Interviewer: The target is a sugar phosphate isomerase/epimerase from Kibdelosporangium aridum: MRIGYHNHFAEFREVFGGRRAYDILLGELDRAVVVELDTYWAKVGGTDPTKVLASLGKRVEFIHIKDGPGKGMDDFMVPYGTGVIDVPGVVCANPAVKWNLVEMDRSHYDMFWLLGNCYDYLIGRGLATGRR

The starting design is a 74-residue minibinder: QRVRIPLYVRPDPDGEESLYILVVTVTDEGDHYTVTIDVYEVIDGEEVLLRTRTETVPAEAEYFFIDNMYIRPQ

How does it sit?

Designer: Its fifth strand pairs backbone to backbone with the target's Arg2, Gly4 and His6, while its first strand lies against the target's Tyr5, Phe16, Ile24 and Leu25. Every structure and binding effect here is computed, not measured.

Interviewer: Each trial mutates the template, the best binder so far. Is valine 3 to serine, with tyrosine 33 to leucine, predicted to bind more strongly or more weakly?

Designer: Neither, so the template stays. In the first strand, Val3 packs against the target's Ile3, Asp30 and Val33, whereas the small, polar serine only grazes Ile3 and Val33. Leu33, in the third strand, keeps tyrosine's contact with target Met1.

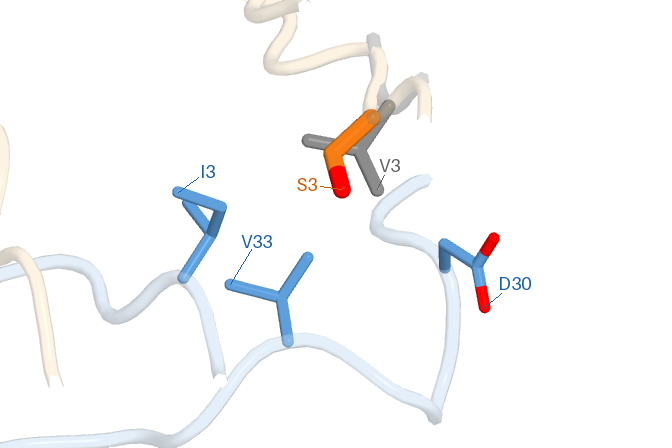
Valine 3 to serine near target Ile3, Asp30 and Val33, with the old side chain gray, the new orange and target residues blue. Only one of the repeated predictions is pictured each time, with dashes for its possible hydrogen bonds; the text counts only contacts that most of the models share.

Interviewer: What's the predicted verdict on leucine 7 to isoleucine with phenylalanine 64 to asparagine?

Designer: Much weaker binding, and both are dropped. First-strand Leu7 rests on the target's Tyr5 and Leu25; fifth-strand Phe64 covers its Met1 and Ile3. The variant has no reliable placement. Polar asparagine plausibly suits that greasy patch poorly, though isoleucine could contribute.

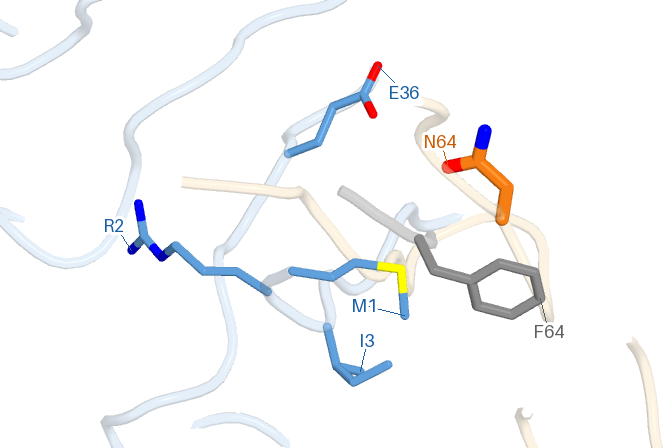
Phenylalanine 64 to asparagine, overlaid on the earlier pose, near target Met1, Arg2 and Ile3.

Interviewer: Would arginine 10 to valine with phenylalanine 65 to leucine be worth keeping?

Designer: No, predicted binding declines. Loop residue Arg10 forms a salt bridge with target Glu14, while valine just brushes target Arg13. Fifth-strand Phe65 spans the target's Gly4, Tyr5, Val34, Glu36 and Phe62; leucine keeps only Gly4. Either loss could matter.

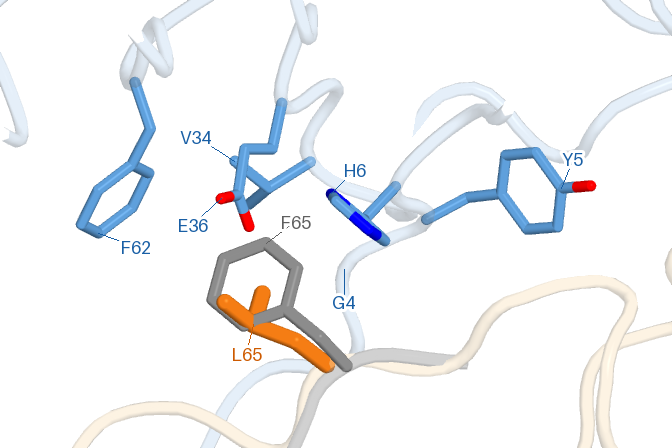
Phenylalanine 65 to leucine near target Gly4, Val34 and Phe62.

Interviewer: Would phenylalanine 65 to isoleucine with asparagine 68 to aspartate strengthen the grip?

Designer: No, predicted binding holds roughly level, and the template stands. Ile65 reaches the target's Gly4, His6 and Glu36. Loop residue Asn68 hydrogen-bonds to target His8 and Glu11; aspartate keeps the His8 bond but puts like charge beside Glu11. A new hydrogen bond from binder Tyr8 to target Glu28 may compensate.

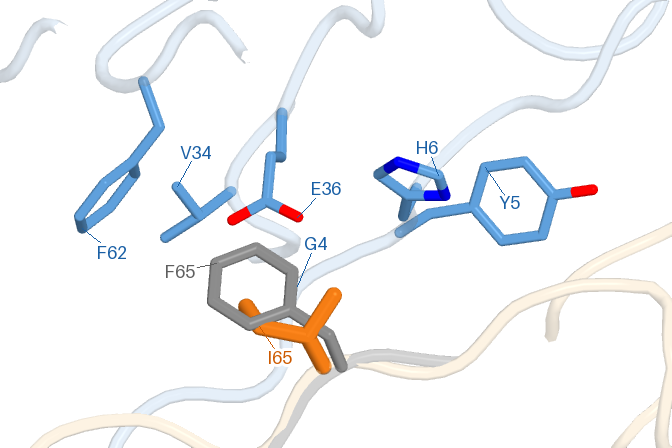
Phenylalanine 65 to isoleucine near target Gly4, His6 and Glu36.

Interviewer: True or false: valine 9 to isoleucine with phenylalanine 65 to valine binds less tightly.

Designer: False; predicted binding is about equal, so neither is kept. First-strand position 9 trades a faint touch on target Phe16 for packing against target Ala10. Val65 retains only target Glu36. The ring at 65 seems dispensable, casting suspicion on the earlier loss of Arg10.

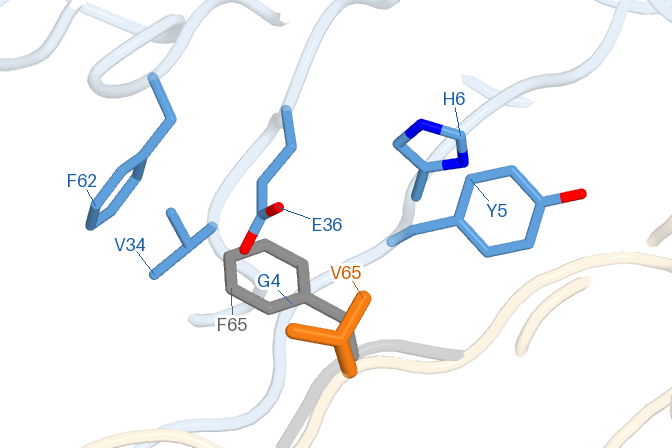
Phenylalanine 65 to valine near target Val34, Glu36 and Phe62.

Interviewer: Is leucine 19 to lysine with asparagine 68 to proline predicted to be the better binder?

Designer: Yes, and it becomes the template. Second-strand Leu19 has no lasting target contact, but positively charged lysine forms a salt bridge with target Glu28, which binder Tyr8 also hydrogen-bonds. Pro68 exchanges asparagine's hydrogen bonds for packing against target Tyr5 and His8, and may stiffen its loop. Some packing by the binder's Leu7, Ile66 and Asp67 disappears. Neither mutation can claim the gain alone.

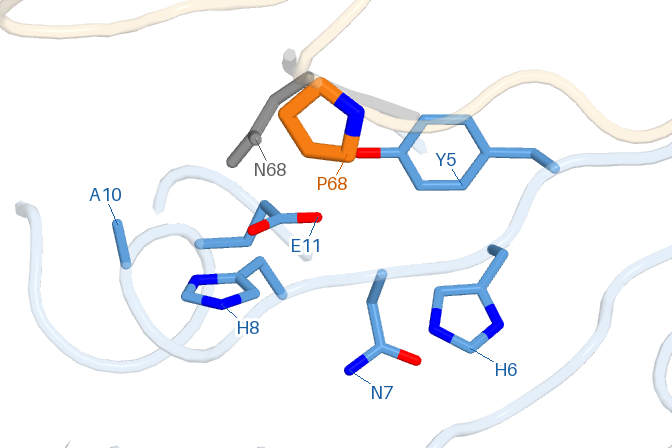
Asparagine 68 to proline near target Tyr5, His8 and Glu11.

Interviewer: Tyrosine 33 to valine with phenylalanine 64 to glutamate: stronger or weaker?

Designer: Weaker in the prediction, so both go. Val33 still meets target Met1. Glu64 keeps the backbone pairing and touches target Ile3, but it and binder Val26 both lose Met1. A charge probably fits this nonpolar patch badly.

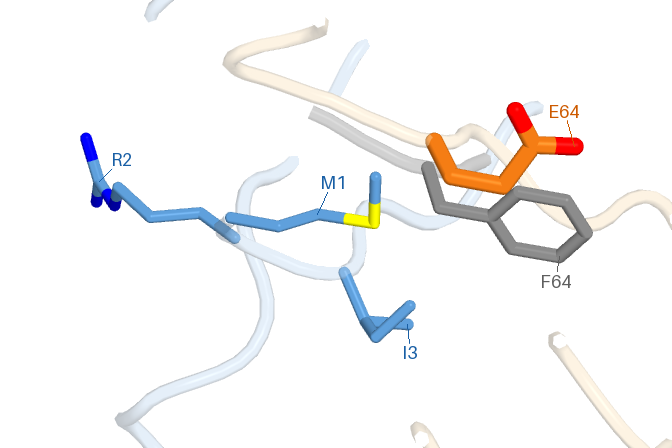
Phenylalanine 64 to glutamate near target Met1, Arg2 and Ile3.

Interviewer: What's the verdict on tyrosine 8 to valine with glutamate 17 to proline?

Designer: Favorable: predicted binding strengthens, giving a new template. In the first strand, Val8 gives up tyrosine's contact with target Glu28 but nestles among target Phe16, Ala21 and Ile24. Loop residue Pro17 only skims the Phe16 that glutamate packed against, while binder Lys19 now reaches it. Snugger nonpolar packing may help, as may removing a negative charge near target Glu14.

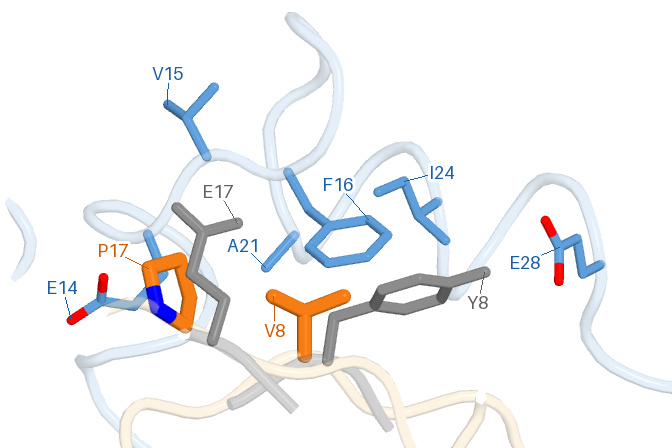
Tyrosine 8 to valine and glutamate 17 to proline near target Phe16, Ala21 and Ile24.

Interviewer: Is aspartate 67 to phenylalanine with methionine 69 to glutamine worth adopting?

Designer: Not especially; predicted binding barely changes. Both loop residues touch target His8 beforehand and neither does afterward, though position 67 stays against target His6. Those His8 contacts appear to matter little.

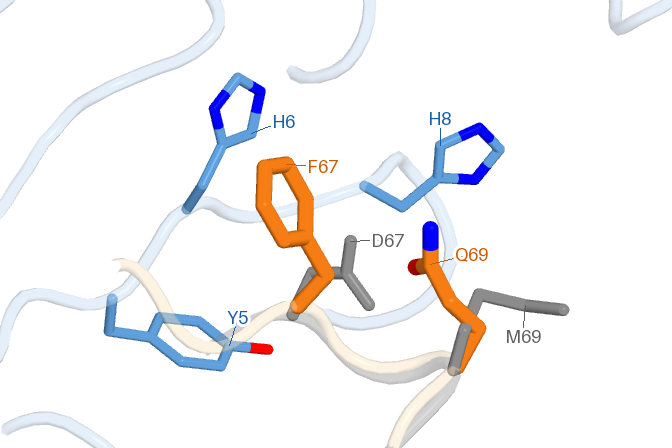
Aspartate 67 to phenylalanine and methionine 69 to glutamine near target His6 and His8.

Interviewer: Would valine 3 to serine, valine 26 to tryptophan and tyrosine 63 to glutamine tighten the grip?

Designer: No, predicted binding stays about where it was, and so does the template. Ser3 again loosens its contacts. Second-strand Trp26, though bulkier, meets the same target Met1 and Ile3 as valine. Fifth-strand Gln63 keeps target Phe62 but loses tyrosine's reach to Arg2 and Val34. Small effects could be cancelling.

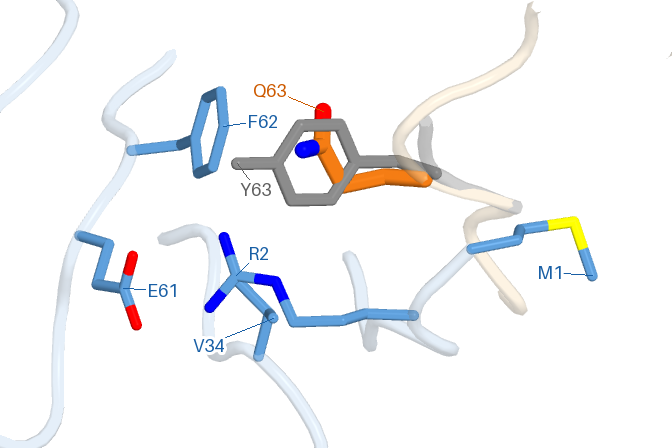
Tyrosine 63 to glutamine near target Arg2, Val34 and Phe62.

Interviewer: True or false: leucine 7 to methionine, tyrosine 33 to lysine and tyrosine 63 to leucine together bind less tightly.

Designer: False; they are predicted to match the template, which stays. Each preserves its predecessor's target contacts: Met7 with Tyr5, Lys33 with Met1, and Leu63 with Arg2, Val34 and Phe62. Aliphatic carbons can apparently stand in for both rings.

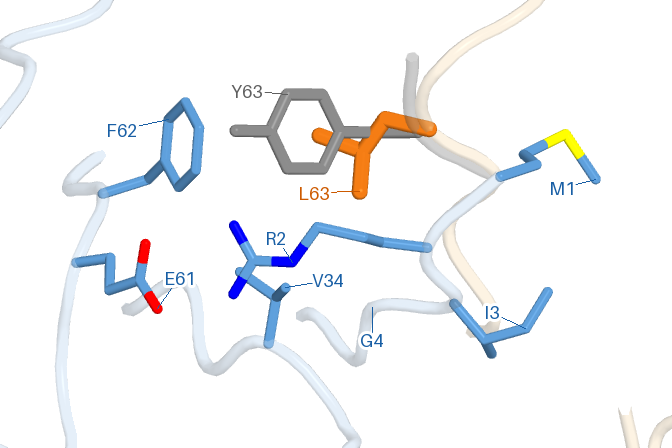
Tyrosine 63 to leucine near target Arg2, Val34 and Phe62.

Interviewer: Is the variant with lysine 19 to proline, glutamate 62 to threonine and isoleucine 66 to glutamate predicted to bind better?

Designer: No, far worse, and it is discarded. No dependable pose emerges, so I can only infer causes. Proline removes the charge that pairs with target Glu28 and may disrupt its own strand. Loop residue Glu62 bonds to target Arg2 through its backbone, which threonine could also do. Fifth-strand Ile66 pairs with target Gly4 and His6 and packs against Tyr5, an awkward place for a charge.

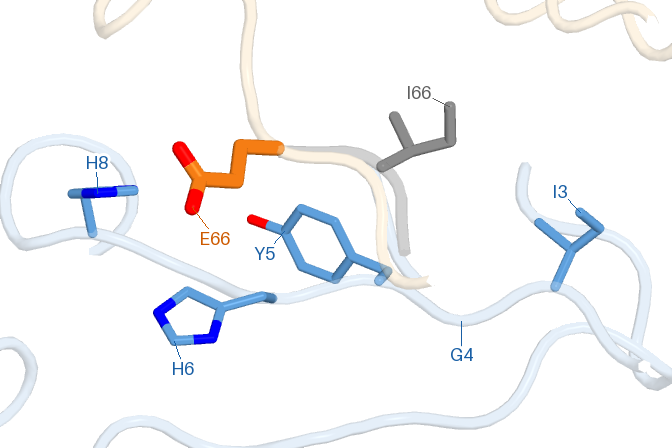
Isoleucine 66 to glutamate near target Gly4, Tyr5 and His6.

Interviewer: Is arginine 10 to methionine with tyrosine 33 to asparagine stronger or weaker?

Designer: It's predicted weaker, so neither carries forward. Met10 touches target Val15 but cannot replace the Glu14 salt bridge. Asn33 hardly reaches target Met1, and binder Val8 slips off target Ala21 and Ile24. Both variants lacking Arg10 decline, which suggests its charge matters.

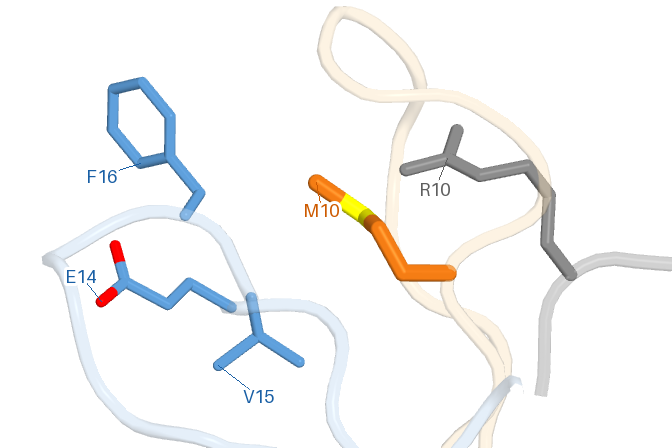
Arginine 10 to methionine, with the old binder overlaid on the new pose, near target Glu14, Val15 and Phe16.

Interviewer: And the verdict on phenylalanine 64 to arginine with isoleucine 66 to leucine?

Designer: Unfavorable: predicted binding falls sharply, and the template stays. There is no trustworthy pose. Arginine would bring charge to the target's Met1 and Ile3, while leucine, less suited to strands than isoleucine, may unsettle the pairing with target Gly4 and His6.

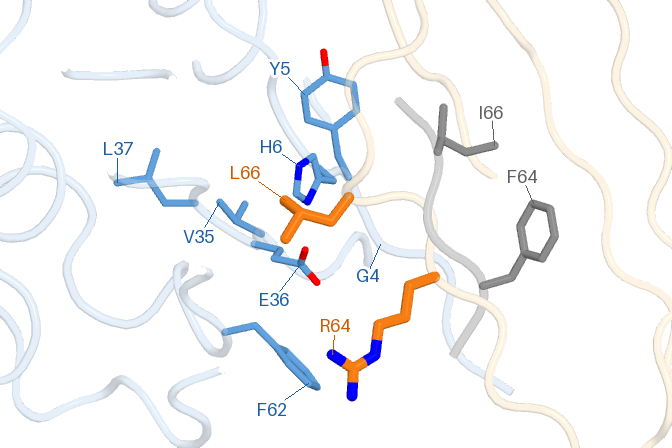
Isoleucine 66 to leucine and phenylalanine 64 to arginine, overlaid on the earlier pose, near target Gly4, Tyr5 and His6.

Interviewer: Would you keep isoleucine 5 to valine, valine 8 to tyrosine and glutamate 62 to tryptophan?

Designer: No, predicted binding drops steeply. First-strand Val5 still meets target Tyr5 and Leu29, and Trp62 keeps the backbone bond to target Arg2. Tyr8 exchanges target Ala21 for the Glu28 hydrogen bond, and binder Lys19 loses target Phe16. These modest shifts don't explain so large a fall.

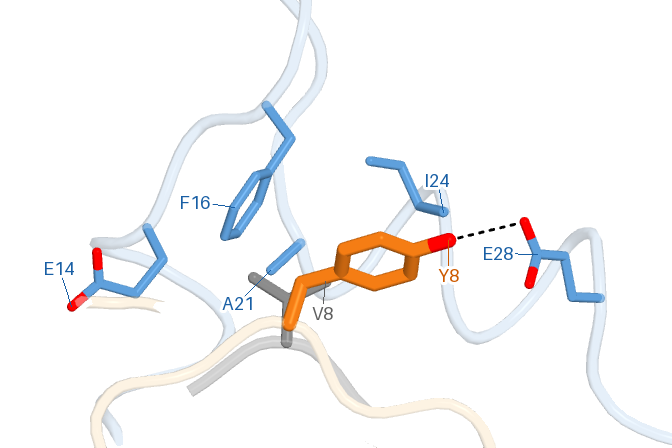
Valine 8 to tyrosine near target Phe16, Ala21 and Glu28.

Interviewer: Would valine 26 to tryptophan, tyrosine 63 to glutamine and phenylalanine 64 to methionine strengthen the grip?

Designer: Yes, predicted binding improves, and this becomes the template. Trp26 covers target Met1 and Ile3, and Gln63 retains only target Phe62. Met64 leaves Met1 but keeps Ile3 and the backbone pairing. The first two mutations gave no gain alongside Ser3, so flexible, nonpolar methionine may fit better beside tryptophan, though keeping Val3 could also count.

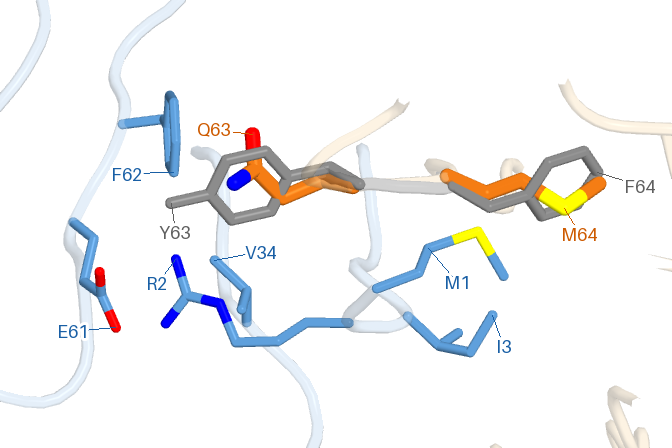
Phenylalanine 64 to methionine and tyrosine 63 to glutamine near target Met1, Ile3 and Phe62.

Interviewer: Which design is best overall?

Designer: That one, predicted to bind far better than the start, with a confidently modelled interface. It carries Val8, Pro17, Lys19, Trp26, Gln63, Met64 and Pro68: QRVRIPLVVRPDPDGEPSKYILVVTWTDEGDHYTVTIDVYEVIDGEEVLLRTRTETVPAEAEQMFIDPMYIRPQ

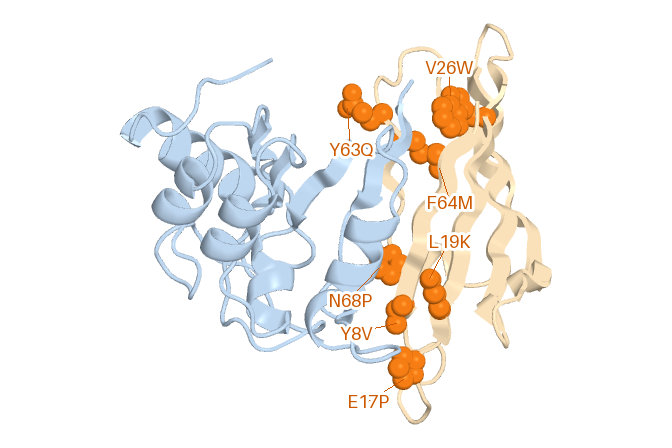
The final complex, target pale blue and binder pale orange, with side chains that differ from the start as orange spheres.

Interviewer: What does this target want from a binder?

Designer: The predictions favor backbone pairing from binder positions 62, 64 and 66 to the target's Arg2, Gly4 and His6, with methionine or phenylalanine at 64 and isoleucine at 66. They favor nonpolar cover for the target's Met1 and Ile3, a compact nonpolar residue at binder position 8 against target Phe16, Ala21 and Ile24, and positive charges at 10 and 19 facing target Glu14 and Glu28. Prolines at 17 and 68 accompany gains, while positions 3, 63, 65, 67 and 69 look tolerant.

Avoid polar or charged residues at 64, charge at 66, proline at 19 and losing Arg10. Because the mutations come in groups, each of these preferences remains an inference.